# Changing a nanobody against a stress-response A/B barrel protein

Our target is a stress-response A/B barrel domain-containing protein.

Target sequence: MSTQTKEWILHSVIFTLKHEQGSAEEAQFLADGERILTSIPTVTNFQVYKQVSAKNNYRHGFAMEFANQADYDAYNEHPLHVQFVNERWALEVEAFLEIDYAK

Starting nanobody, numbered sequentially along its chain: EVQLVESGGGVVQPGGSLRLSCAASGFTDDEGLASWVRQAPGKGPEWVSSIDLKNGKTYYADSVKGRFTISRDNSKNTLYLQMNSLRPEDTALYYCAREYKEGGTRKNKSSQGTLVTVSS

Modelled complex:
């Protein structure tokens, strides 16, 4: 049994912004997040979602995939990720829930 | 019931120093970042500095590197910002922000802010 298939990670986060729904600031955050995070080499299949379940109050989602834990760790430590977290995420995100999957 | 209470603001001449403090209470975890953020009159919020609450790694905006130092006293659950070589453009309302857990979700708490005025 190969351990390689268990190393794959789907990293997802659902979140609500401090920006008013439909505002230019909301749109800019989503666009900047996509642009910056997809520039990181280990990120694949990056997706921006609208959260539509009535059973929670989150508005948005980001999702991305990593081939293994090392690629995920490299993403977390990447200067562009660290910069995005400090300069944008920490200031503009009101609440979030991270949900990571493996097979 | 989480609280952040900052202090240490005031009026100082260019080239001077101030030390800001941010006392935290009611937090149940040390995951994520604690940050200093500033807002100048008529402008949007600007990130200044962060510290990772778990591993202690520090981060600074380019505009303050070499002049400001973030630190944390874990025994007092207090965040500090040492501001040296202050300039008029550092004039702003400074507040602290901290990530915390509430009901299975991650949230960000901000303090009300303390005014720093740099002028002769």
């Amino acid at each position: 049994m190969s351990t390689q298939t268990k190393e794959w990670i789907l990293h997802s986060v659902i979140f609500t912004l401090k920006h008013e729904q439909g505002s230019a600031e909301e749109a800019q955050f989503l666009a900047d997040g996509e642009r910056i995070l997809t520039s990181i080499p280990t990120v694949t299949n990056f997706q921006v979602y609208k959260q539509v379940s009535a059973k929670n109050n989150y508005r948005h989602g980001f999702a991305m995939e990593f081939a293994n834990q090392a690629d995920y760790d490299a993403y977390n430590e990447h200067p562009l990720h660290v910069q995005f977290v400090n300069e944008r995420w920490a200031l503009e995100v009101e609440a979030f829930l991270e949900i990571d999957y493996a097979k | 019931e989480v609280q952040l209470v900052e202090s240490g603001g005031g009026v100082v001449q260019p080239g001077g120093s101030l030390r800001l403090s941010c006392a935290a209470s009611g937090f149940t975890d040390d995951e994520g970042l604690a940050s200093w953020v500033r807002q100048a009159p008529g402008k949007g919020p600007e990130w200044v500095s962060s510290i990772d609450l778990k591993n202690g790694k520090t981060y600074y905006a380019d505009s303050v590197k070499g002049r400001f130092t973030i630190s944390r006293d874990n025994s007092k659950n207090t965040l500090y910002l040492q501001m040296n070589s202050l300039r008029p453009e550092d004039t702003a309302l400074y507040y602290c922000a901290r990530e915390y857990k509430e009901g299975g979700t991650r949230k960000n708490k901000s303090s009300q802010g303390t005014l720093v005025t740099v002028s002769s």

Every structure and every verdict on binding here comes from computation, with no experiment behind it.

## D30S and G56D

We begin with D30S and G56D in the nanobody, and predicted binding stays about the same. Neither position makes lasting contact with the target, before or after. Removing a negative charge at one and adding it at the other probably goes unnoticed at the interface. The starting design remains our parent, the design we build on.

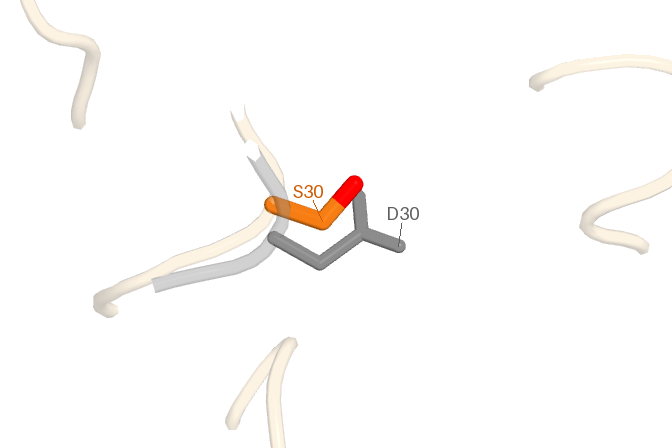
D30S, with no target residue near enough to draw; close-ups show the old side chain in gray, the new one in orange and target residues in blue. Each close-up shows one of several predicted models, with close polar atoms joined by dashes; some don't hold up in repeat predictions, and the text doesn't count them.

## R106I

The change R106I is predicted to diminish binding. In the parent, R106 lies against the target's F96, and their backbones share a hydrogen bond. Isoleucine could in principle do both, but this candidate has no reliable placement on the target, so we cannot tell what gives way.

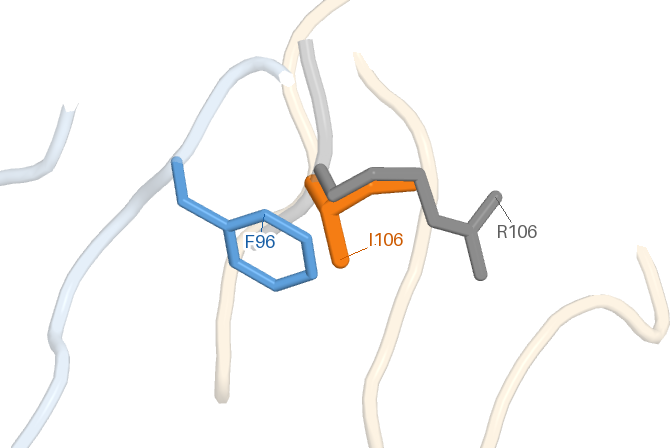
R106I beside the target's F96.

## R106W

With R106W, predicted binding is weaker. You might expect tryptophan to stack on the target's F96, where arginine rests, yet no dependable bound arrangement emerges. Perhaps the large, rigid ring is hard to fit where the two backbones meet.

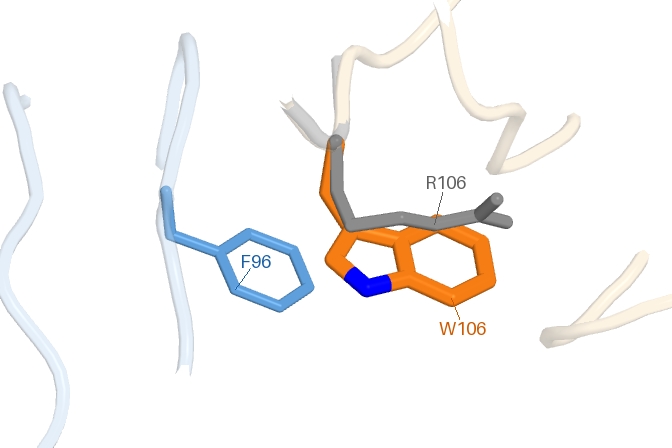
R106W with the target's F96.

## L33F and R106Y

Now take L33F together with R106Y: predicted binding is far weaker. The parent's L33 only grazes V85 and N86 on a target helix, while its R106 pairs with the target's F96. Both positions receive aromatic rings, and the modelled complex becomes uncertain. Crowding is possible, but we cannot divide the blame between the changes.

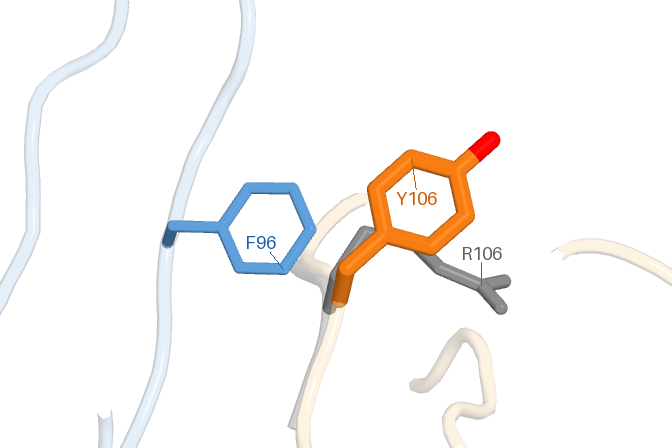
R106Y next to the target's F96.

## N108I

The next candidate, N108I, is predicted to boost binding. Asparagine makes a hydrogen bond to the backbone of the target's V93, in a loop. Isoleucine gives that up and settles against A90 on the target's helix. Burying a nonpolar side chain here seems to be worth more than a hydrogen bond that water could also supply. We carry N108I forward in the new parent.

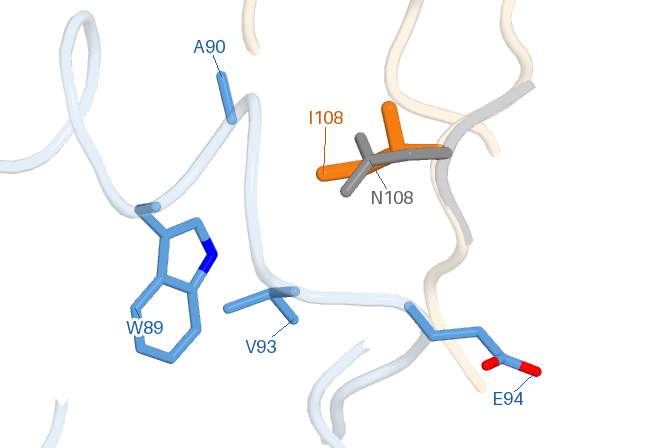
N108I among the target's W89, A90, V93 and E94.

## R106M and K107F

Combining R106M with K107F is predicted to diminish binding. Locally, little moves: methionine keeps the backbone hydrogen bond and packing with the target's F96, and phenylalanine lies on the target's A95 as lysine does. Nearby, the binder's I108 gains contact with the target's V93, but its T105 loses a hydrogen bond to the F96 backbone. That loss may contribute, though we cannot trace it to either change alone.

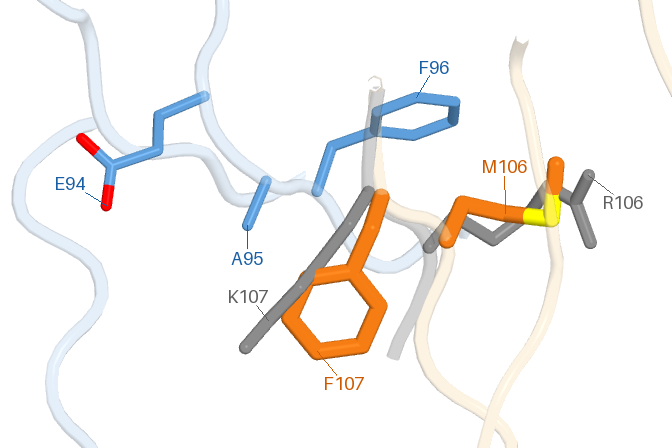
R106M and K107F alongside the target's E94, A95 and F96.

## S50L and K107L

For S50L with K107L, predicted binding is much weaker. The parent's S50 forms a hydrogen bond with the target's N86, and its K107 rests on the target's A95. Leucine at 50 removes the hydroxyl and adds bulk, a plausible cost. But with two changes and no trustworthy model of the complex, the cause stays open.

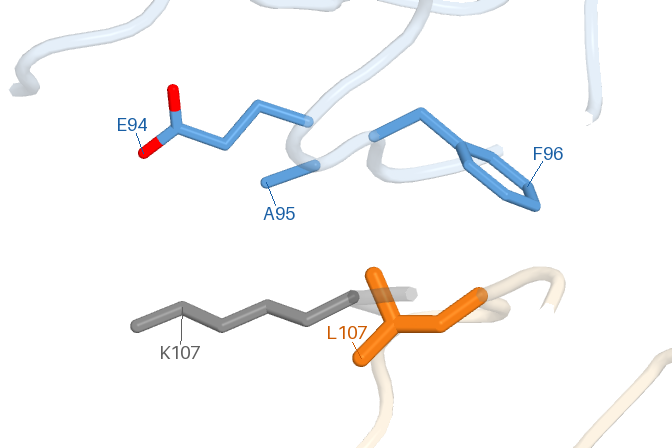
K107L near the target's E94, A95 and F96.

## R106L

R106L is predicted to diminish binding sharply. The parent's arginine holds the target's F96 through both packing and a backbone bond, whereas with leucine the nanobody cannot be placed with confidence. An aromatic neighbor evidently does not guarantee that a hydrophobic side chain will suit.

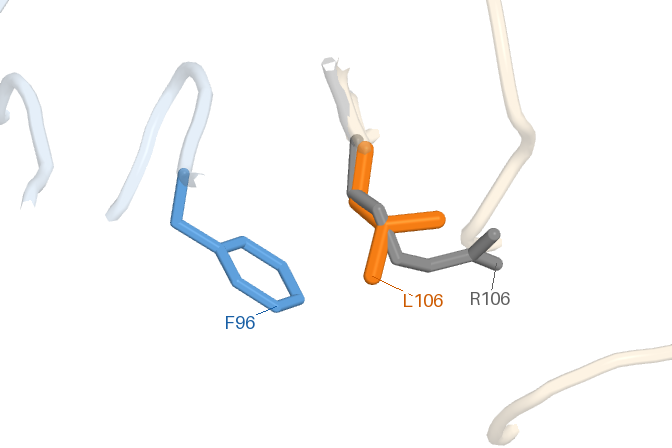
R106L and the target's F96.

## Y59F

Here we make Y59F, and predicted binding weakens. Either ring sits against V82 on the target's helix, so the contacts do not explain the result. The only chemical difference is the tyrosine hydroxyl, which suggests that a polar tip is useful here.

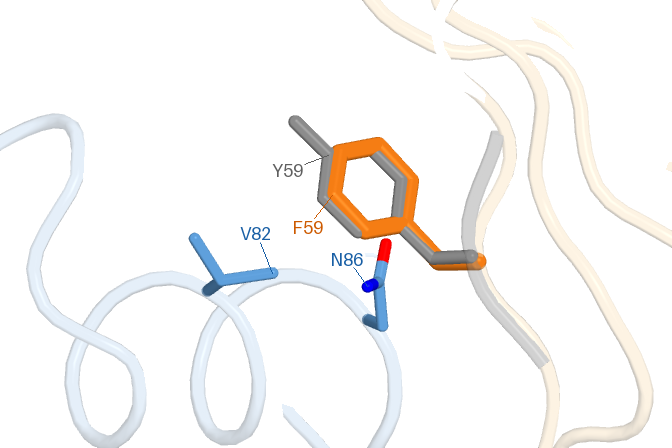
Y59F with the target's V82 and N86.

## K107D

The candidate carrying K107D has far weaker predicted binding. Lysine lies against A95 on the target's strand, and with aspartate the binding geometry becomes unclear. This change both shortens the side chain and reverses its charge. Lost packing or repulsion from the target's nearby E94 could be responsible.

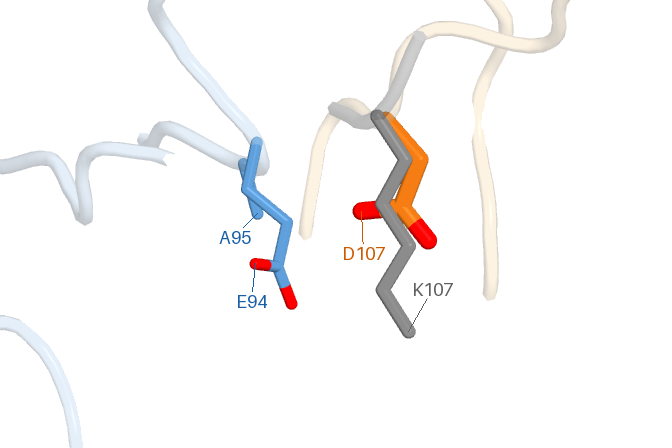
K107D beside the target's E94 and A95.

## D29F and R106V

Together, D29F and R106V are predicted to boost binding. Position 29 has no persistent contact with the target in either form. Valine at 106 preserves arginine's packing and backbone hydrogen bond with the target's F96, so look at its neighbors. The binder's T105 now packs against the target's Y58, and its I108 gains contact with the target's V93 and a backbone hydrogen bond with E94. In exchange, T105 loses its bond to the F96 backbone, and the binder's K107 eases away from the target's A95.

Valine is compact and favors an extended backbone, which may help this segment lie along the target's strand. Isoleucine shares that preference and fares worse, but it is larger and its candidate has a different parent. Since neither change is isolated, the gain belongs to the pair, and both enter the parent alongside N108I.

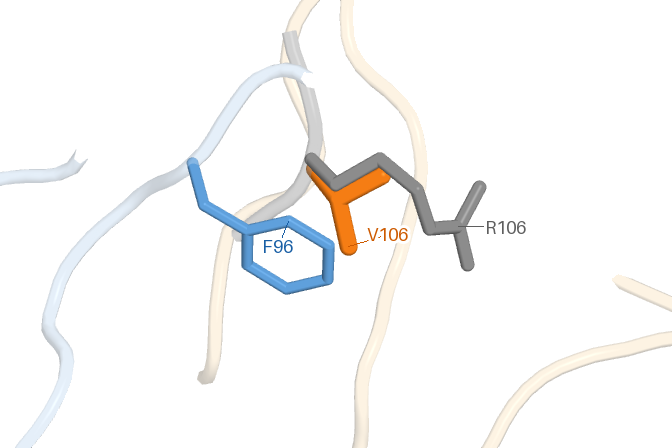
R106V next to the target's F96.

## L33Y

With L33Y, predicted binding becomes much weaker. Leucine just brushes the target's V85, N86 and A90, while tyrosine makes fuller contact with V85. That alone does not explain the loss. One possibility is that a long, rigid side chain fits awkwardly against the helix.

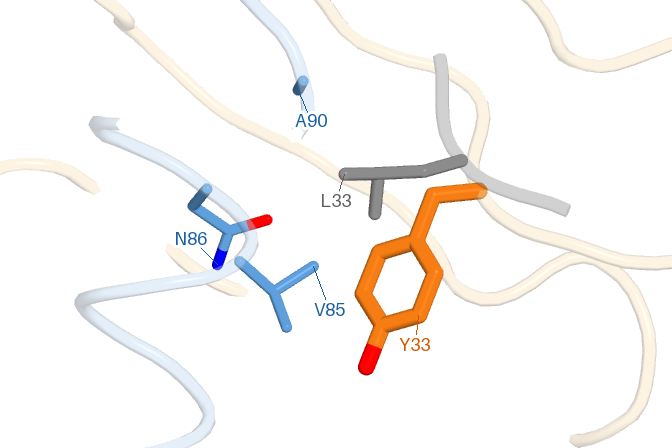
L33Y facing the target's V85, N86 and A90.

## Y59S and I108N

This candidate pairs Y59S with I108N and is predicted to diminish binding. Serine at 59 trades ring packing on the target's V82 for a hydrogen bond to N86. Asparagine, back at 108, bonds to the backbone of the target's A90 but gives up isoleucine's packing on A90 and V93 and its backbone bond with E94. The binder's E99 also loses contact with the target's F96. Taken together, the new polar contacts seem a poor return for what is lost.

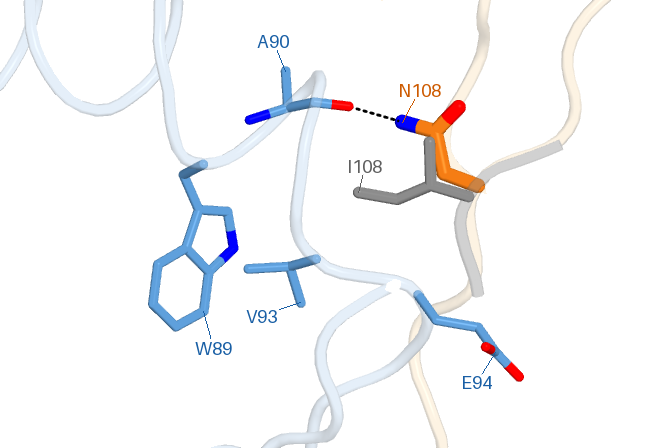
I108N amid the target's W89, A90, V93 and E94.

## G104E and I108V

Predicted binding is weaker when we combine G104E and I108V. Position 104 only skims the target's L97, whether it holds glycine or glutamate. Valine at 108 retains the backbone bond with the target's E94 but no longer packs against A90 and V93. Being a carbon shorter than isoleucine may leave it out of reach, although replacing a flexible glycine could carry its own cost.

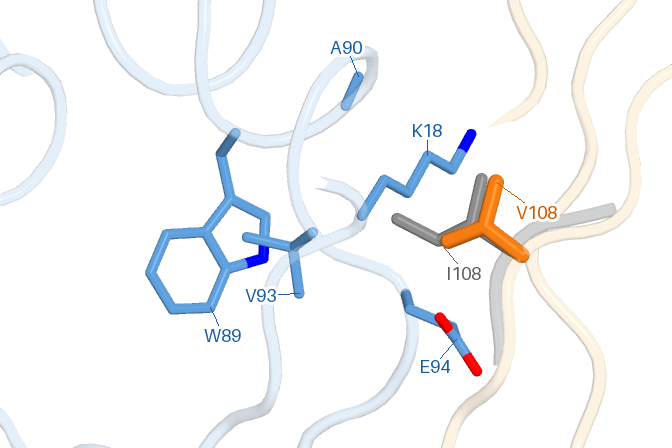
I108V with the target's K18, W89, A90, V93 and E94.

## S50N

S50N is predicted to diminish binding greatly. Both serine and asparagine form a hydrogen bond with the target's N86, and the losses appear elsewhere. The binder's V37 comes off the target's L91, and its I108 comes off the target's A90 and V93. We can infer that making room for the longer side chain shifts the nanobody, preserving a local bond at the expense of packing farther away.

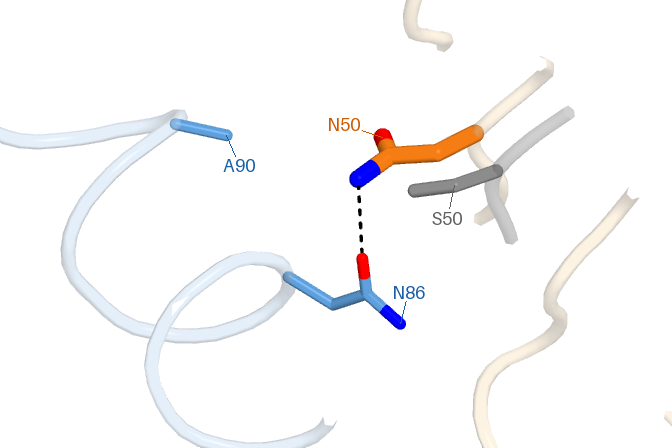
S50N near the target's N86 and A90.

## L33F

Now we try L33F by itself, and predicted binding is weaker. Phenylalanine presses on the target's V85 and N86, which leucine hardly reaches, but the binder's I108 loses its packing with the target's V93. As with tyrosine, a ring here may disturb how the nanobody sits on the helix, though the penalty is smaller without the hydroxyl.

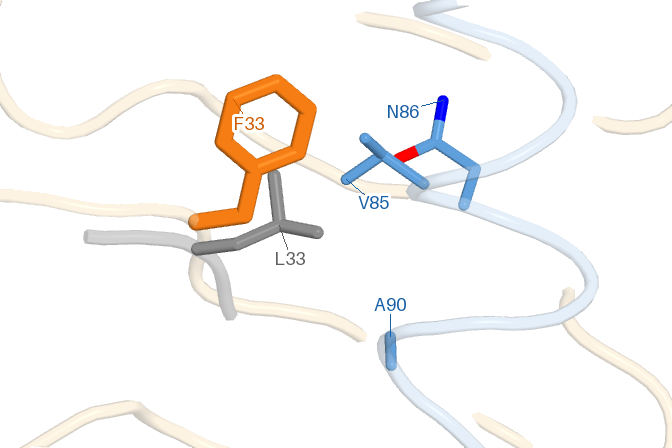
L33F beside the target's V85, N86 and A90.

## K107Y

With K107Y, predicted binding is stronger. In this parent, lysine makes only glancing contact with the target's E94 and A95. Tyrosine rests on A95, and the binder's neighboring I108 gains packing with the target's F96. A broad ring plausibly covers the small alanine better than a mobile lysine does. The earlier phenylalanine at 107 comes with R106M in another parent, so it cannot tell us whether the hydroxyl matters. We keep K107Y.

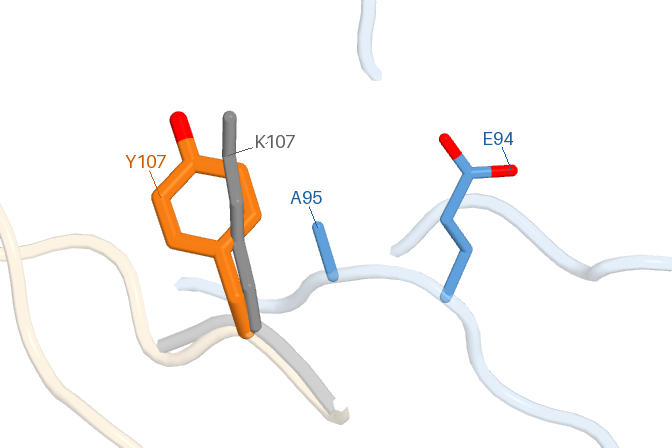
K107Y alongside the target's E94 and A95.

## D29F, R106V, K107Y and N108I together

Our best candidate overall carries D29F, R106V, K107Y and N108I. Its predicted binding is far stronger than the starting design's, and its interface is modelled with confidence.

Final sequence: EVQLVESGGGVVQPGGSLRLSCAASGFTFDEGLASWVRQAPGKGPEWVSSIDLKNGKTYYADSVKGRFTISRDNSKNTLYLQMNSLRPEDTALYYCAREYKEGGTVYIKSSQGTLVTVSS

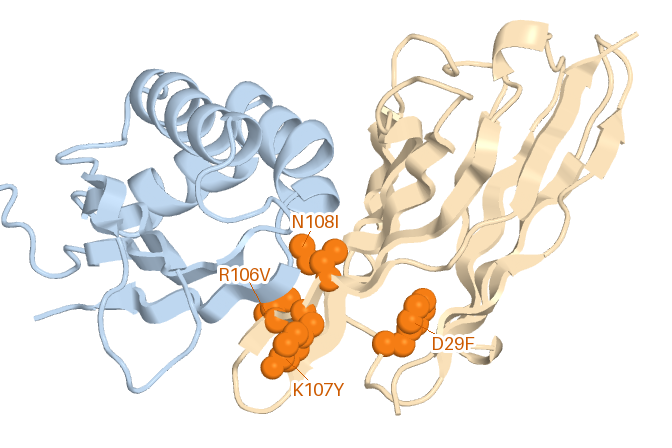
The whole final complex, with the target in pale blue, the binder in pale orange and the side chains that differ from the start as orange spheres.

So what does this target want from a binder? First, the predictions favor a segment that runs along its strand, with backbone hydrogen bonds from binder position 106 to the target's F96 and from 108 to E94. At 108 they favor isoleucine, a nonpolar side chain long enough to reach the target's A90, V93 and F96. At 107 they favor tyrosine over the target's A95 and strongly disfavor aspartate. At 106, compact valine does best, with the caveat that it arrives alongside D29F. Arginine is accommodated there, while candidates with isoleucine, leucine or an aromatic ring all fall behind their parents.

Second, they favor an uncrowded fit against the target's helix. That means a small serine at binder position 50 to bond with the target's N86, leucine in preference to a ring at 33, and tyrosine, hydroxyl included, at 59 against the target's V82 and N86.

Other contacts complete the modelled interface, though no candidate varies them. The binder's V37 meets the target's L91, and its W47 covers the target's N86, E87 and L91. Its E99, T105 and S110 engage the target's F96, Y58 and K18, respectively.

What the predictions discourage is gaining or keeping one contact at the expense of the surrounding fit. They favor side chains that add packing along the target's strand while leaving the backbone pairing and the contacts on its helix intact.